# Fitting a nanobody to a Veillonella DUF3343 protein

How can one binder satisfy a surface that mixes charge with grease? On the target, a DUF3343 domain-containing protein from Veillonella, helical glutamates and an arginine lie near threonines, a methionine and hydrophobic strand residues. Covering nonpolar groups is generally favorable, but taking water from polar ones is costly unless they gain partners.

Target sequence: MLTTKPTLIITFPTTTQTMAAERCCEHHHLPGRLVPIPAILSAGCGLSWAADPSDKEGLLRAFADDGITYETVTVIDL

Starting nanobody: EVQLVESGGGLVQTGDSLRLSCAASGSLSSNSTMAWFRQAPGKQRELVARVRSDGSTYYADFAKVRFTISRDTAKQTVYLQMSSLRPEDTAVYYCAVLSVEGQYWGQGTQVTVSS

Co-folded model of the target and the binder:
């Protein structure tokens, strides 16, 4: 389908970490956007960070440098 | 416990404007983020826009020109002003709040744009 593509999804253990991750990305001009956690990863509510898979290493390094704890890092078709 | 009360959806014609409102009951931290998402039939829920407590905004590409998000901190209310509505904007619009107390979602309000 024209609307699906491999997408990097990063989840966080708390809302506080999710908000910190978005702020980190804005401050450092890192790629991505907030999305609801895809249903395949979680039946519950919550928000995650979505980006191109090629941005994985840069995002994870920046999160680690800022002390942001992420929970799940996976690529899924959206 | 935070509860979200949405209003402003409805049936409109192409080219019309609508203003969605969502008020949060209960106490929110000063660092809360308020947002609008939408979900069209058969599609995944997608971010429309969000506004942080400091007033900074982010818009999805489809929303940058035609939609404006704003918040009234005293009323703990977020608004979405939608202009030049098109049939592809037809969706359930959900309000969301991210705060240290948690992540909260409204029940959604239907927006239907007829041609």
């Amino acid at each position: 389908m024209l609307t699906t593509k491999p997408t990097l999804i990063i989840t966080f253990p708390t809302t506080t970490q999710t908000m910190a991750a978005e702020r980190c990305c804005e401050h450092h001009h890192l790629p991505g956007r907030l999305v609801p956690i895809p249903a395949i990863l979680s039946a519950g509510c919550g928000l995650s960070w979505a980006a191109d898979p090629s941005d994985k290493e840069g995002l994870l390094r920046a999160f680690a440098d800022d002390g942001i704890t992420y929970e799940t890092v996976t690529v899924i078709d959206l | 416990e935070v509860q979200l009360v949405e209003s402003g959806g409805g049936l409109v014609q192409t080219g019309d404007s609508l203003r969605l409102s969502c008020a949060a009951s209960g106490s929110l931290s000063s660092n809360s983020t308020m947002a609008w998402f939408r979900q069209a039939p058969g599609k995944q829920r997608e971010l429309v826009a969000r506004v942080r407590s400091d007033g900074s905004t982010y818009y999805a590409d489809f929303a940058k020109v035609r939609f404006t998000i704003s918040r009234d901190t005293a009323k703990q209310t977020v608004y979405l002003q939608m202009s030049s509505l098109r049939p592809e904007d037809t969706a359930v619009y959900y309000c969301a709040v991210l705060s240290v107390e948690g992540q909260y979602w409204g029940q959604g309000t239907q927006v239907t744009v007829s041609s």

All structures and binding outcomes here are computational estimates, and none has been measured. Nanobody numbering is sequential rather than following an antibody scheme. Every mutation is in the binder, and each trial starts from the best design so far, called the parent sequence.

Initially, the binder's CDR2 residues Arg50 and Arg52 form salt bridges with target Glu22 and Glu26. Its CDR3 residues Leu98 and Gln103 and framework residues Phe37 and Trp105 gather around target Leu47.

## Trial 1

Problem. Would mutating asparagine 31 to threonine (CDR1) and arginine 50 to histidine (CDR2) be expected to raise or lower binding?

Solution. Lower it, most likely. Asn31 only grazes target Met19, while Arg50 pairs with both glutamates. The shorter, mostly neutral histidine is a poor substitute in a salt bridge, but the variant has no reliable placement, and neither mutation can be singled out.

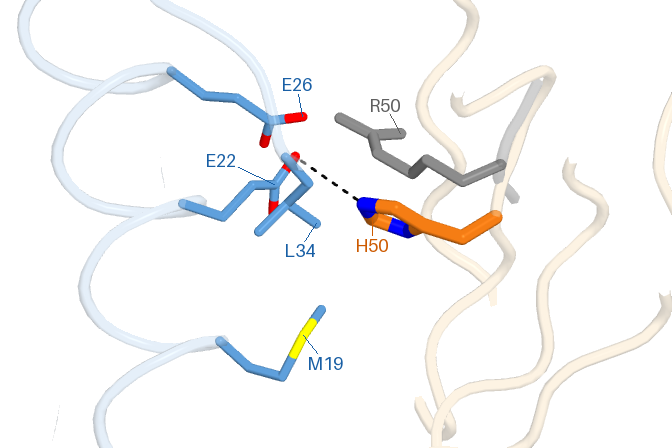
Arginine 50 to histidine near target Met19, Glu22, Glu26 and Leu34, with the old side chain gray, the new one orange and target residues blue. The close-ups each come from a single predicted structure, whose polar contacts are dashed; the text goes by what most predictions agree on, which may be fewer bonds.

## Trial 2

Problem. Are serine 32 to arginine (CDR1) and serine 99 to asparagine (CDR3) predicted to worsen binding?

Solution. Yes. Ser32 has no stable target contact, and Ser99 only brushes target Thr15 and Met19. Both replacements are larger, but the variant docks too uncertainly to show whether size matters.

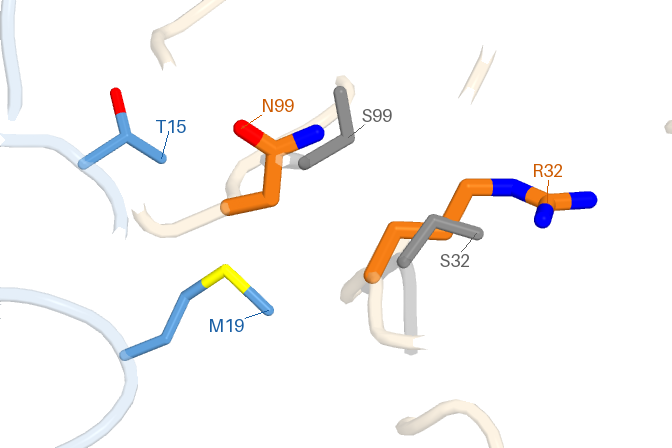
Serine 99 to asparagine and serine 32 to arginine, overlaid on the parent pose, with target Thr15 and Met19.

## Trial 3

Problem. Do aspartate 54 to asparagine (CDR2) and serine 99 to isoleucine reduce the binder's modelled hold?

Solution. Yes, the modelled hold is reduced. The variant, which finds no dependable pose, loses a negative charge at the edge of target Arg23 and adds bulk near target Thr15 and Met19. Either could contribute.

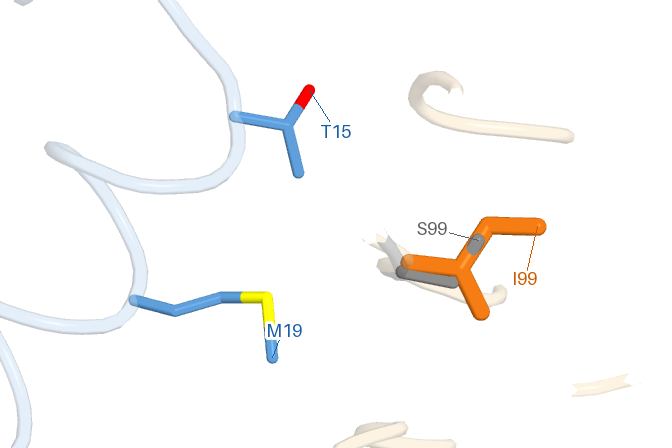
Serine 99 to isoleucine beside target Thr15 and Met19.

## Trial 4

Problem. What happens to predicted affinity with serine 99 to histidine and glutamine 103 to lysine, both in CDR3?

Solution. Predicted affinity falls. Gln103 packs against target Thr15, Gly46 and Leu47 and hydrogen-bonds to Thr15 and the Leu47 backbone. Lysine cannot reproduce an amide's ability to both donate and accept hydrogen bonds. That explanation is tentative, since His99 arrives too and the pose is unresolved.

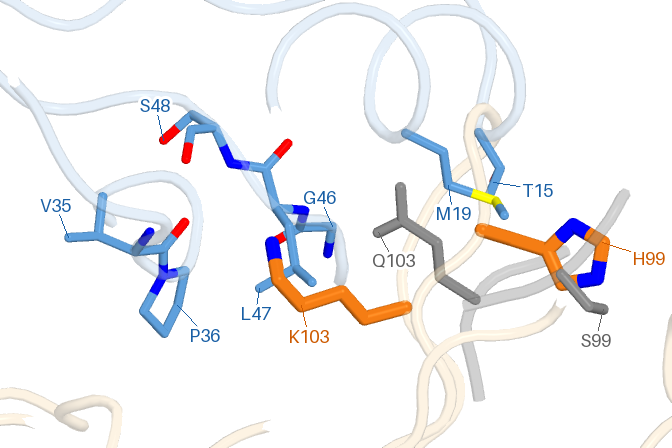
Glutamine 103 to lysine and serine 99 to histidine, overlaid on the parent pose, near target Thr15, Met19, Gly46 and Leu47.

## Trial 5

Problem. With tyrosine 58 to serine (CDR2) and serine 99 to leucine, is the binder computed to be tighter or looser?

Solution. Looser, by prediction, and without a trustworthy pose. Tyr58 only skims target Arg33, so its contacts explain little. Asparagine, isoleucine, histidine and leucine at 99 have all accompanied losses, hinting at limited room, though never as lone mutations.

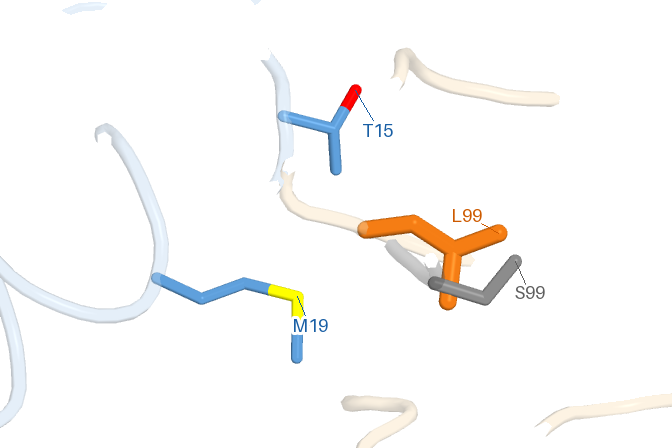
Serine 99 to leucine, overlaid on the parent pose, beside target Thr15 and Met19.

## Trial 6

Problem. Is the leucine 98 to valine variant (CDR3) expected to bind more tightly than the parent sequence?

Solution. No, it is expected to bind less tightly. Leu98 nestles against target Thr15, Met19 and Leu47, whereas the valine variant has no settled placement. Valine is also hydrophobic but shorter and branched nearer the backbone, so reach and shape probably matter.

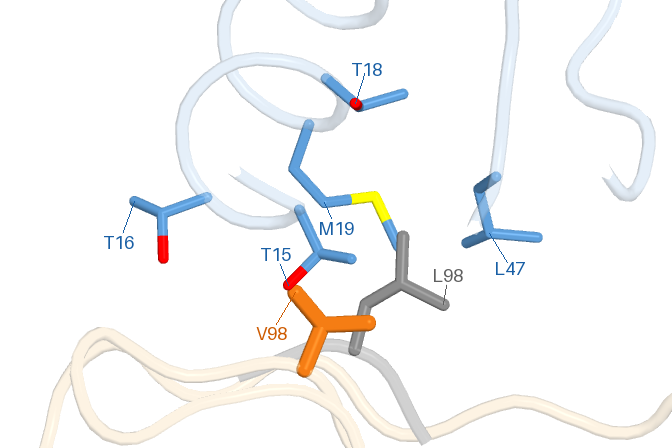
Leucine 98 to valine among target Thr15, Thr16, Thr18, Met19 and Leu47.

## Trial 7

Problem. Would serine 99 to threonine and valine 100 to aspartate, both in CDR3, be expected to raise or lower binding?

Solution. Raise it greatly, most likely, and this variant becomes the parent sequence. Thr99 keeps serine's faint contacts. Where Val100 merely grazes target Thr16, Asp100 hydrogen-bonds to it through both side chain and backbone, plausibly a better match for a polar residue. Binder Asn31 also gains a hydrogen bond to target Arg23, while Gln103 loses its Thr15 packing and its bond to the target's Leu47 backbone.

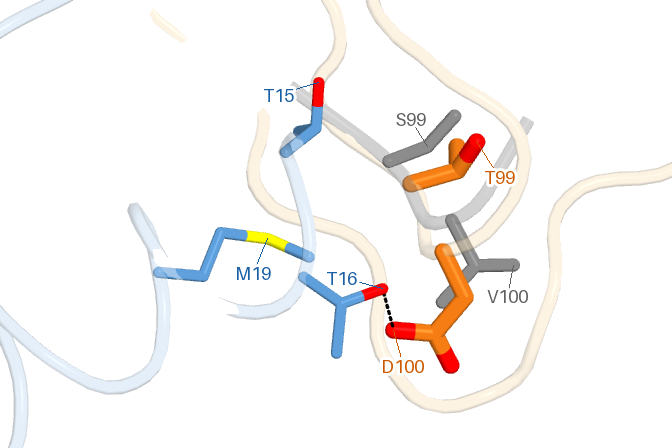
Valine 100 to aspartate and serine 99 to threonine beside target Thr15, Thr16 and Met19.

## Trial 8

Problem. Are threonine 57 to tyrosine (CDR2) and aspartate 100 to alanine predicted to worsen binding?

Solution. Yes. Either residue at 57 makes only glancing contact with target Glu26. Ala100, however, gives up both hydrogen bonds and just brushes target Thr16 and Met19, making it the likelier cause.

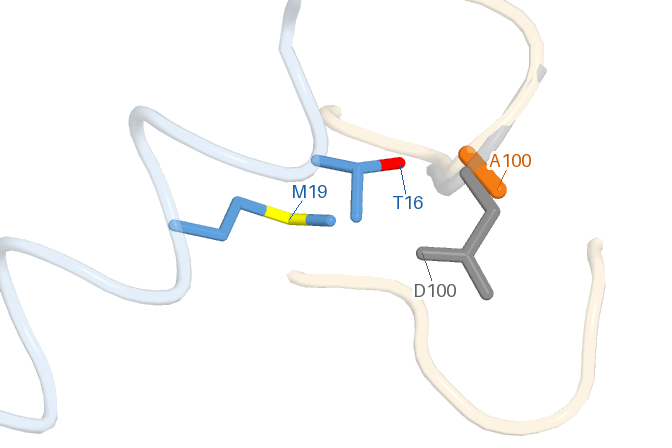
Aspartate 100 to alanine beside target Thr16 and Met19.

## Trial 9

Problem. Do asparagine 31 to histidine and tyrosine 58 to lysine loosen the modelled hold?

Solution. Yes, the modelled hold loosens. His31 loses the hydrogen bond to target Arg23. Lys58 moves from the fringe of target Arg33 toward Glu22, Gly32 and Trp49, but forms no salt bridge that might compensate.

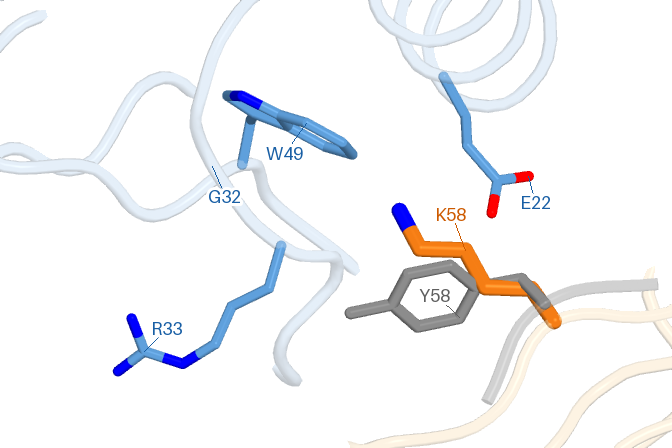
Tyrosine 58 to lysine near target Glu22, Gly32, Arg33 and Trp49.

## Trial 10

Problem. What happens to predicted affinity with tyrosine 58 to histidine and glycine 102 to arginine (CDR3)?

Solution. Predicted affinity falls sharply, and no convincing pose emerges. Tyr58 and Gly102 only skim target Arg33 and Thr15, respectively, so lost contacts do not explain this. Replacing flexible glycine might distort CDR3.

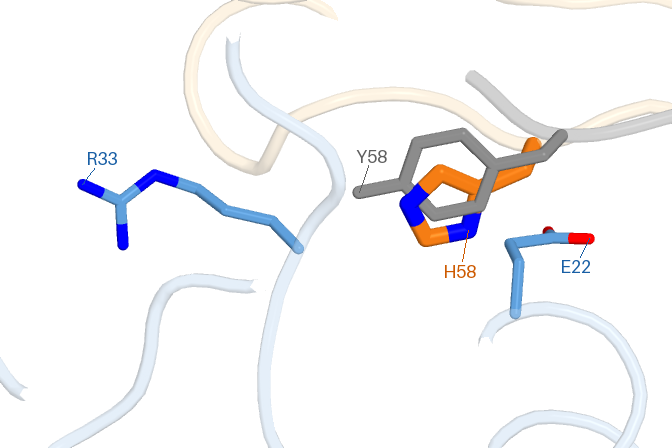
Tyrosine 58 to histidine near target Glu22 and Arg33.

## Trial 11

Problem. With arginine 52 to tyrosine (CDR2) and glycine 102 to serine, is the binder computed to be tighter or looser?

Solution. Much looser, by prediction, with uncertain docking. Arg52 bridges target Glu22 and Glu26 despite the like charge of nearby target Arg23, and neutral tyrosine cannot do that. Gly102 is also replaced again, so the blame remains unassigned.

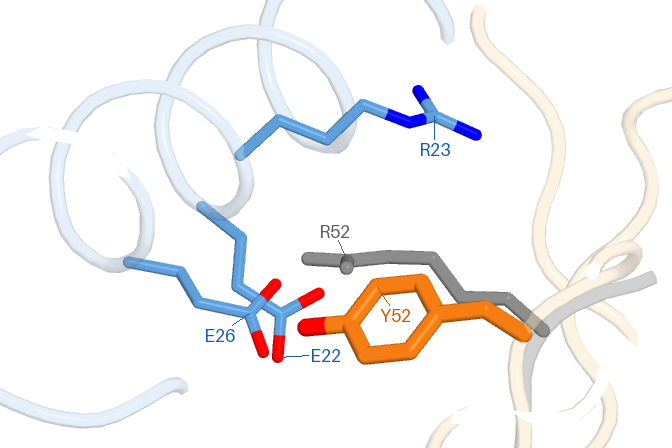
Arginine 52 to tyrosine, overlaid on the parent pose, near target Glu22, Arg23 and Glu26.

## Trial 12

Problem. Is the threonine 99 to serine variant expected to bind more tightly?

Solution. No, it is expected to bind about as tightly, and Thr99 stays. Both residues lightly touch target Thr15 and Met19, and binder Asn31 loses its bond to target Arg23 at little apparent cost. Because this reversion leaves only Asp100, it points to that residue as the main source of the gain in trial 7.

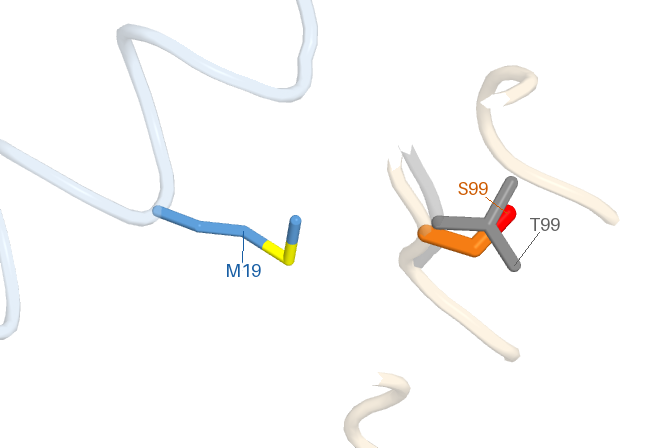
Threonine 99 to serine beside target Met19.

## Trial 13

Problem. Would arginine 50 to leucine be expected to raise or lower binding?

Solution. Raise it, most likely, and Leu50 joins the parent sequence. Salt bridges to target Glu22 and Glu26 give way to packing against Met19, and the binder shifts. Its Asp54 now pairs with target Arg23, its Ser56 hydrogen-bonds to that arginine, and its Leu47 meets target Leu34. Lost are the binder's Asn31 bond to Arg23, Arg45 packing with Pro36 and Arg52 bridge to Glu26. Hydrophobic contact and the new fit apparently outweigh these, so Arg50's charge is dispensable, whatever goes wrong with histidine in trial 1.

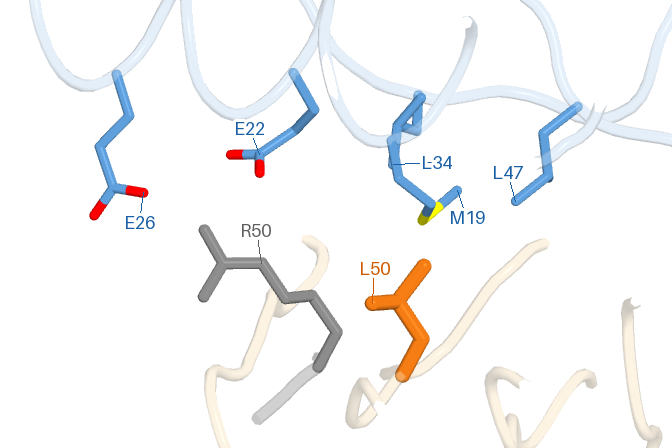
Arginine 50 to leucine among target Met19, Glu22, Glu26, Leu34 and Leu47.

## Trial 14

Problem. Are threonine 33 to methionine (CDR1) and tyrosine 58 to arginine predicted to worsen binding?

Solution. No, predicted binding is far better, and both are carried forward. Met33 rests against target Met19, which threonine scarcely reaches. Tyr58, by now packed against target Glu22 and Leu34 and bonded to the Leu34 backbone, yields to an arginine that bridges Glu22 and Glu26, bonds to the Glu22 backbone and lies against Trp49. Arginine's broad, flat tip may suit this spot better than lysine does in trial 9, though the backgrounds differ.

The pose shifts again. Binder Leu50 moves from Met19 to Glu22, Arg45 regains Pro36 and Arg52 leans on Glu26, while the new Leu47 and Ser56 contacts disappear.

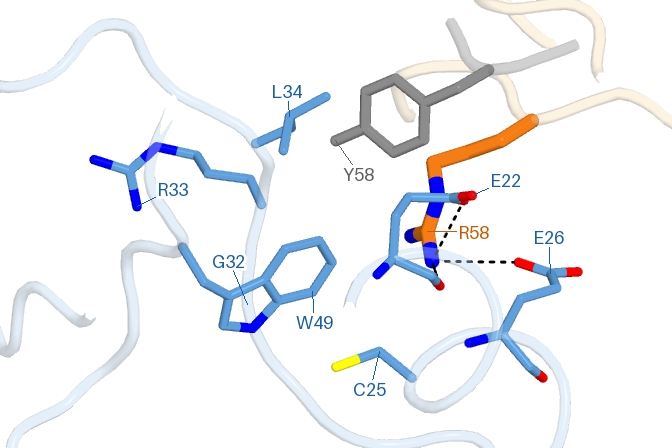
Tyrosine 58 to arginine near target Glu22, Glu26, Leu34 and Trp49.

## Trial 15

Problem. Do aspartate 54 to phenylalanine and serine 56 to arginine, both in CDR2, reduce the modelled hold?

Solution. Yes, the modelled hold is greatly reduced, and the pose becomes unreliable. The pair removes Asp54's salt bridge with target Arg23 and adds a positive charge where Ser56 brushes that same arginine. Repulsion may replace attraction.

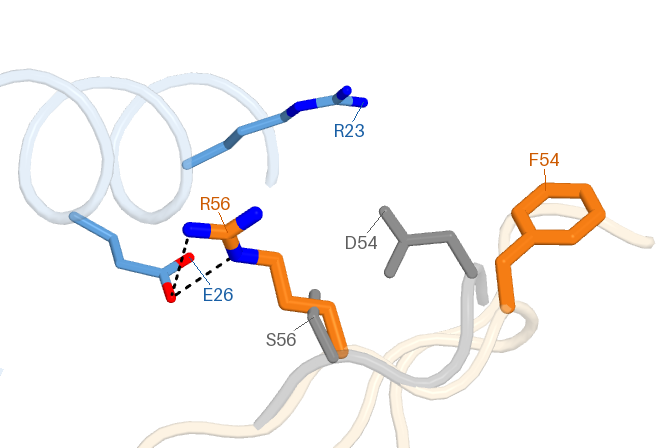
Serine 56 to arginine and aspartate 54 to phenylalanine near target Arg23 and Glu26.

## Trial 16

Problem. What happens to predicted affinity with methionine 33 to valine?

Solution. Predicted affinity falls steeply. Val33 loses the contact with target Met19, while binder Arg52 loses its Glu26 packing and Arg58 its bond to the Glu22 backbone. Like the similarly shaped threonine, valine seems too short. This lone mutation shows that Met33 matters in its own right.

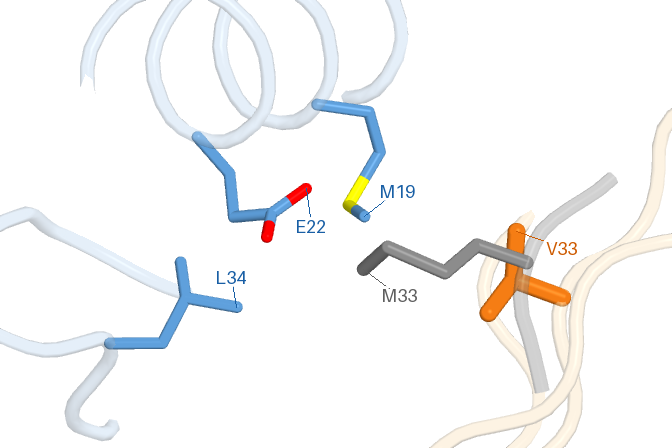
Methionine 33 to valine near target Met19, Glu22 and Leu34.

## Trial 17

Problem. With leucine 50 to glutamine and arginine 58 to glycine, is the binder computed to be tighter or looser?

Solution. Much looser, by prediction. Gln50 keeps the packing against target Glu22 and adds a hydrogen bond, but Gly58 forfeits all of arginine's contacts, the likelier cause. Binder Met33 also leaves target Met19, and Thr99 loses a backbone bond to target Thr15, although Leu98 gains packing there.

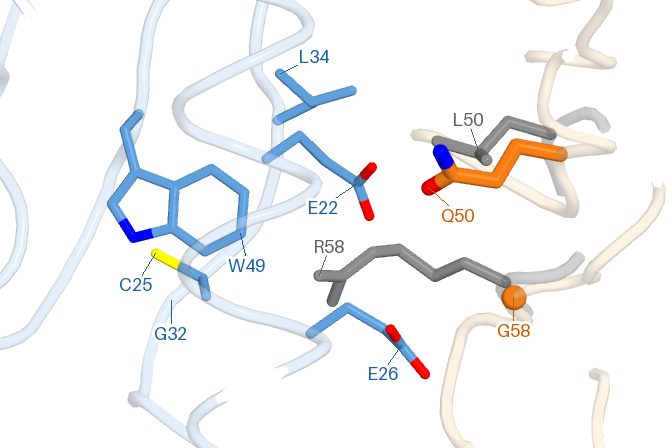
Arginine 58 to glycine and leucine 50 to glutamine near target Glu22, Glu26, Leu34 and Trp49.

## What this target asks of a binder

The best design comes from trial 14 and differs from the start by Met33, Leu50, Arg58, Thr99 and Asp100. Its interface is confidently modelled, and its predicted binding is far better than the starting nanobody's.

Final sequence: EVQLVESGGGLVQTGDSLRLSCAASGSLSSNSMMAWFRQAPGKQRELVALVRSDGSTRYADFAKVRFTISRDTAKQTVYLQMSSLRPEDTAVYYCAVLTDEGQYWGQGTQVTVSS

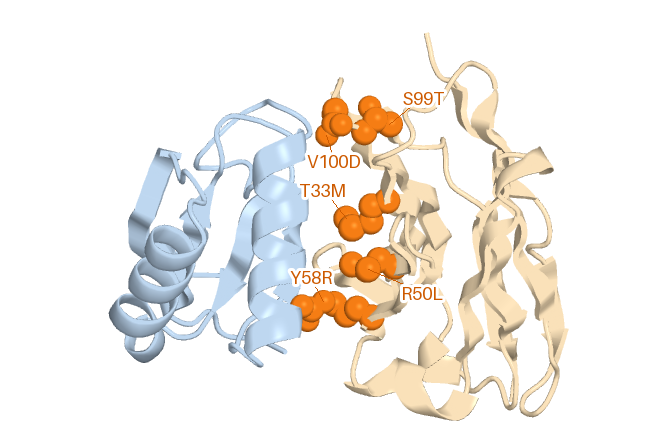
The whole final complex, with the target pale blue, the binder pale orange and side chains that differ from the start as orange spheres.

The predictions favor complementary charges along the target's helix: binder Arg52 and Arg58 for Glu22 and Glu26, and binder Asp54 for Arg23. Leucine is preferred to another arginine at 50. Target Met19 calls for hydrophobic side chains with reach, Met33 and Leu98, with the latter joining binder Phe37 and Trp105 around target Leu47. In CDR3, the models favor aspartate at 100 for target Thr16, serine or threonine at 99, and Gln103 for the backbone of target Cys45 and Leu47.

The clearest thing to avoid is shortening 33 or 98 to valine. Paired mutations also argue, less firmly, against larger residues at 99, replacing Gly102, removing the charges at 52, 54, 58 or 100, and placing a positive charge at 56, next to target Arg23.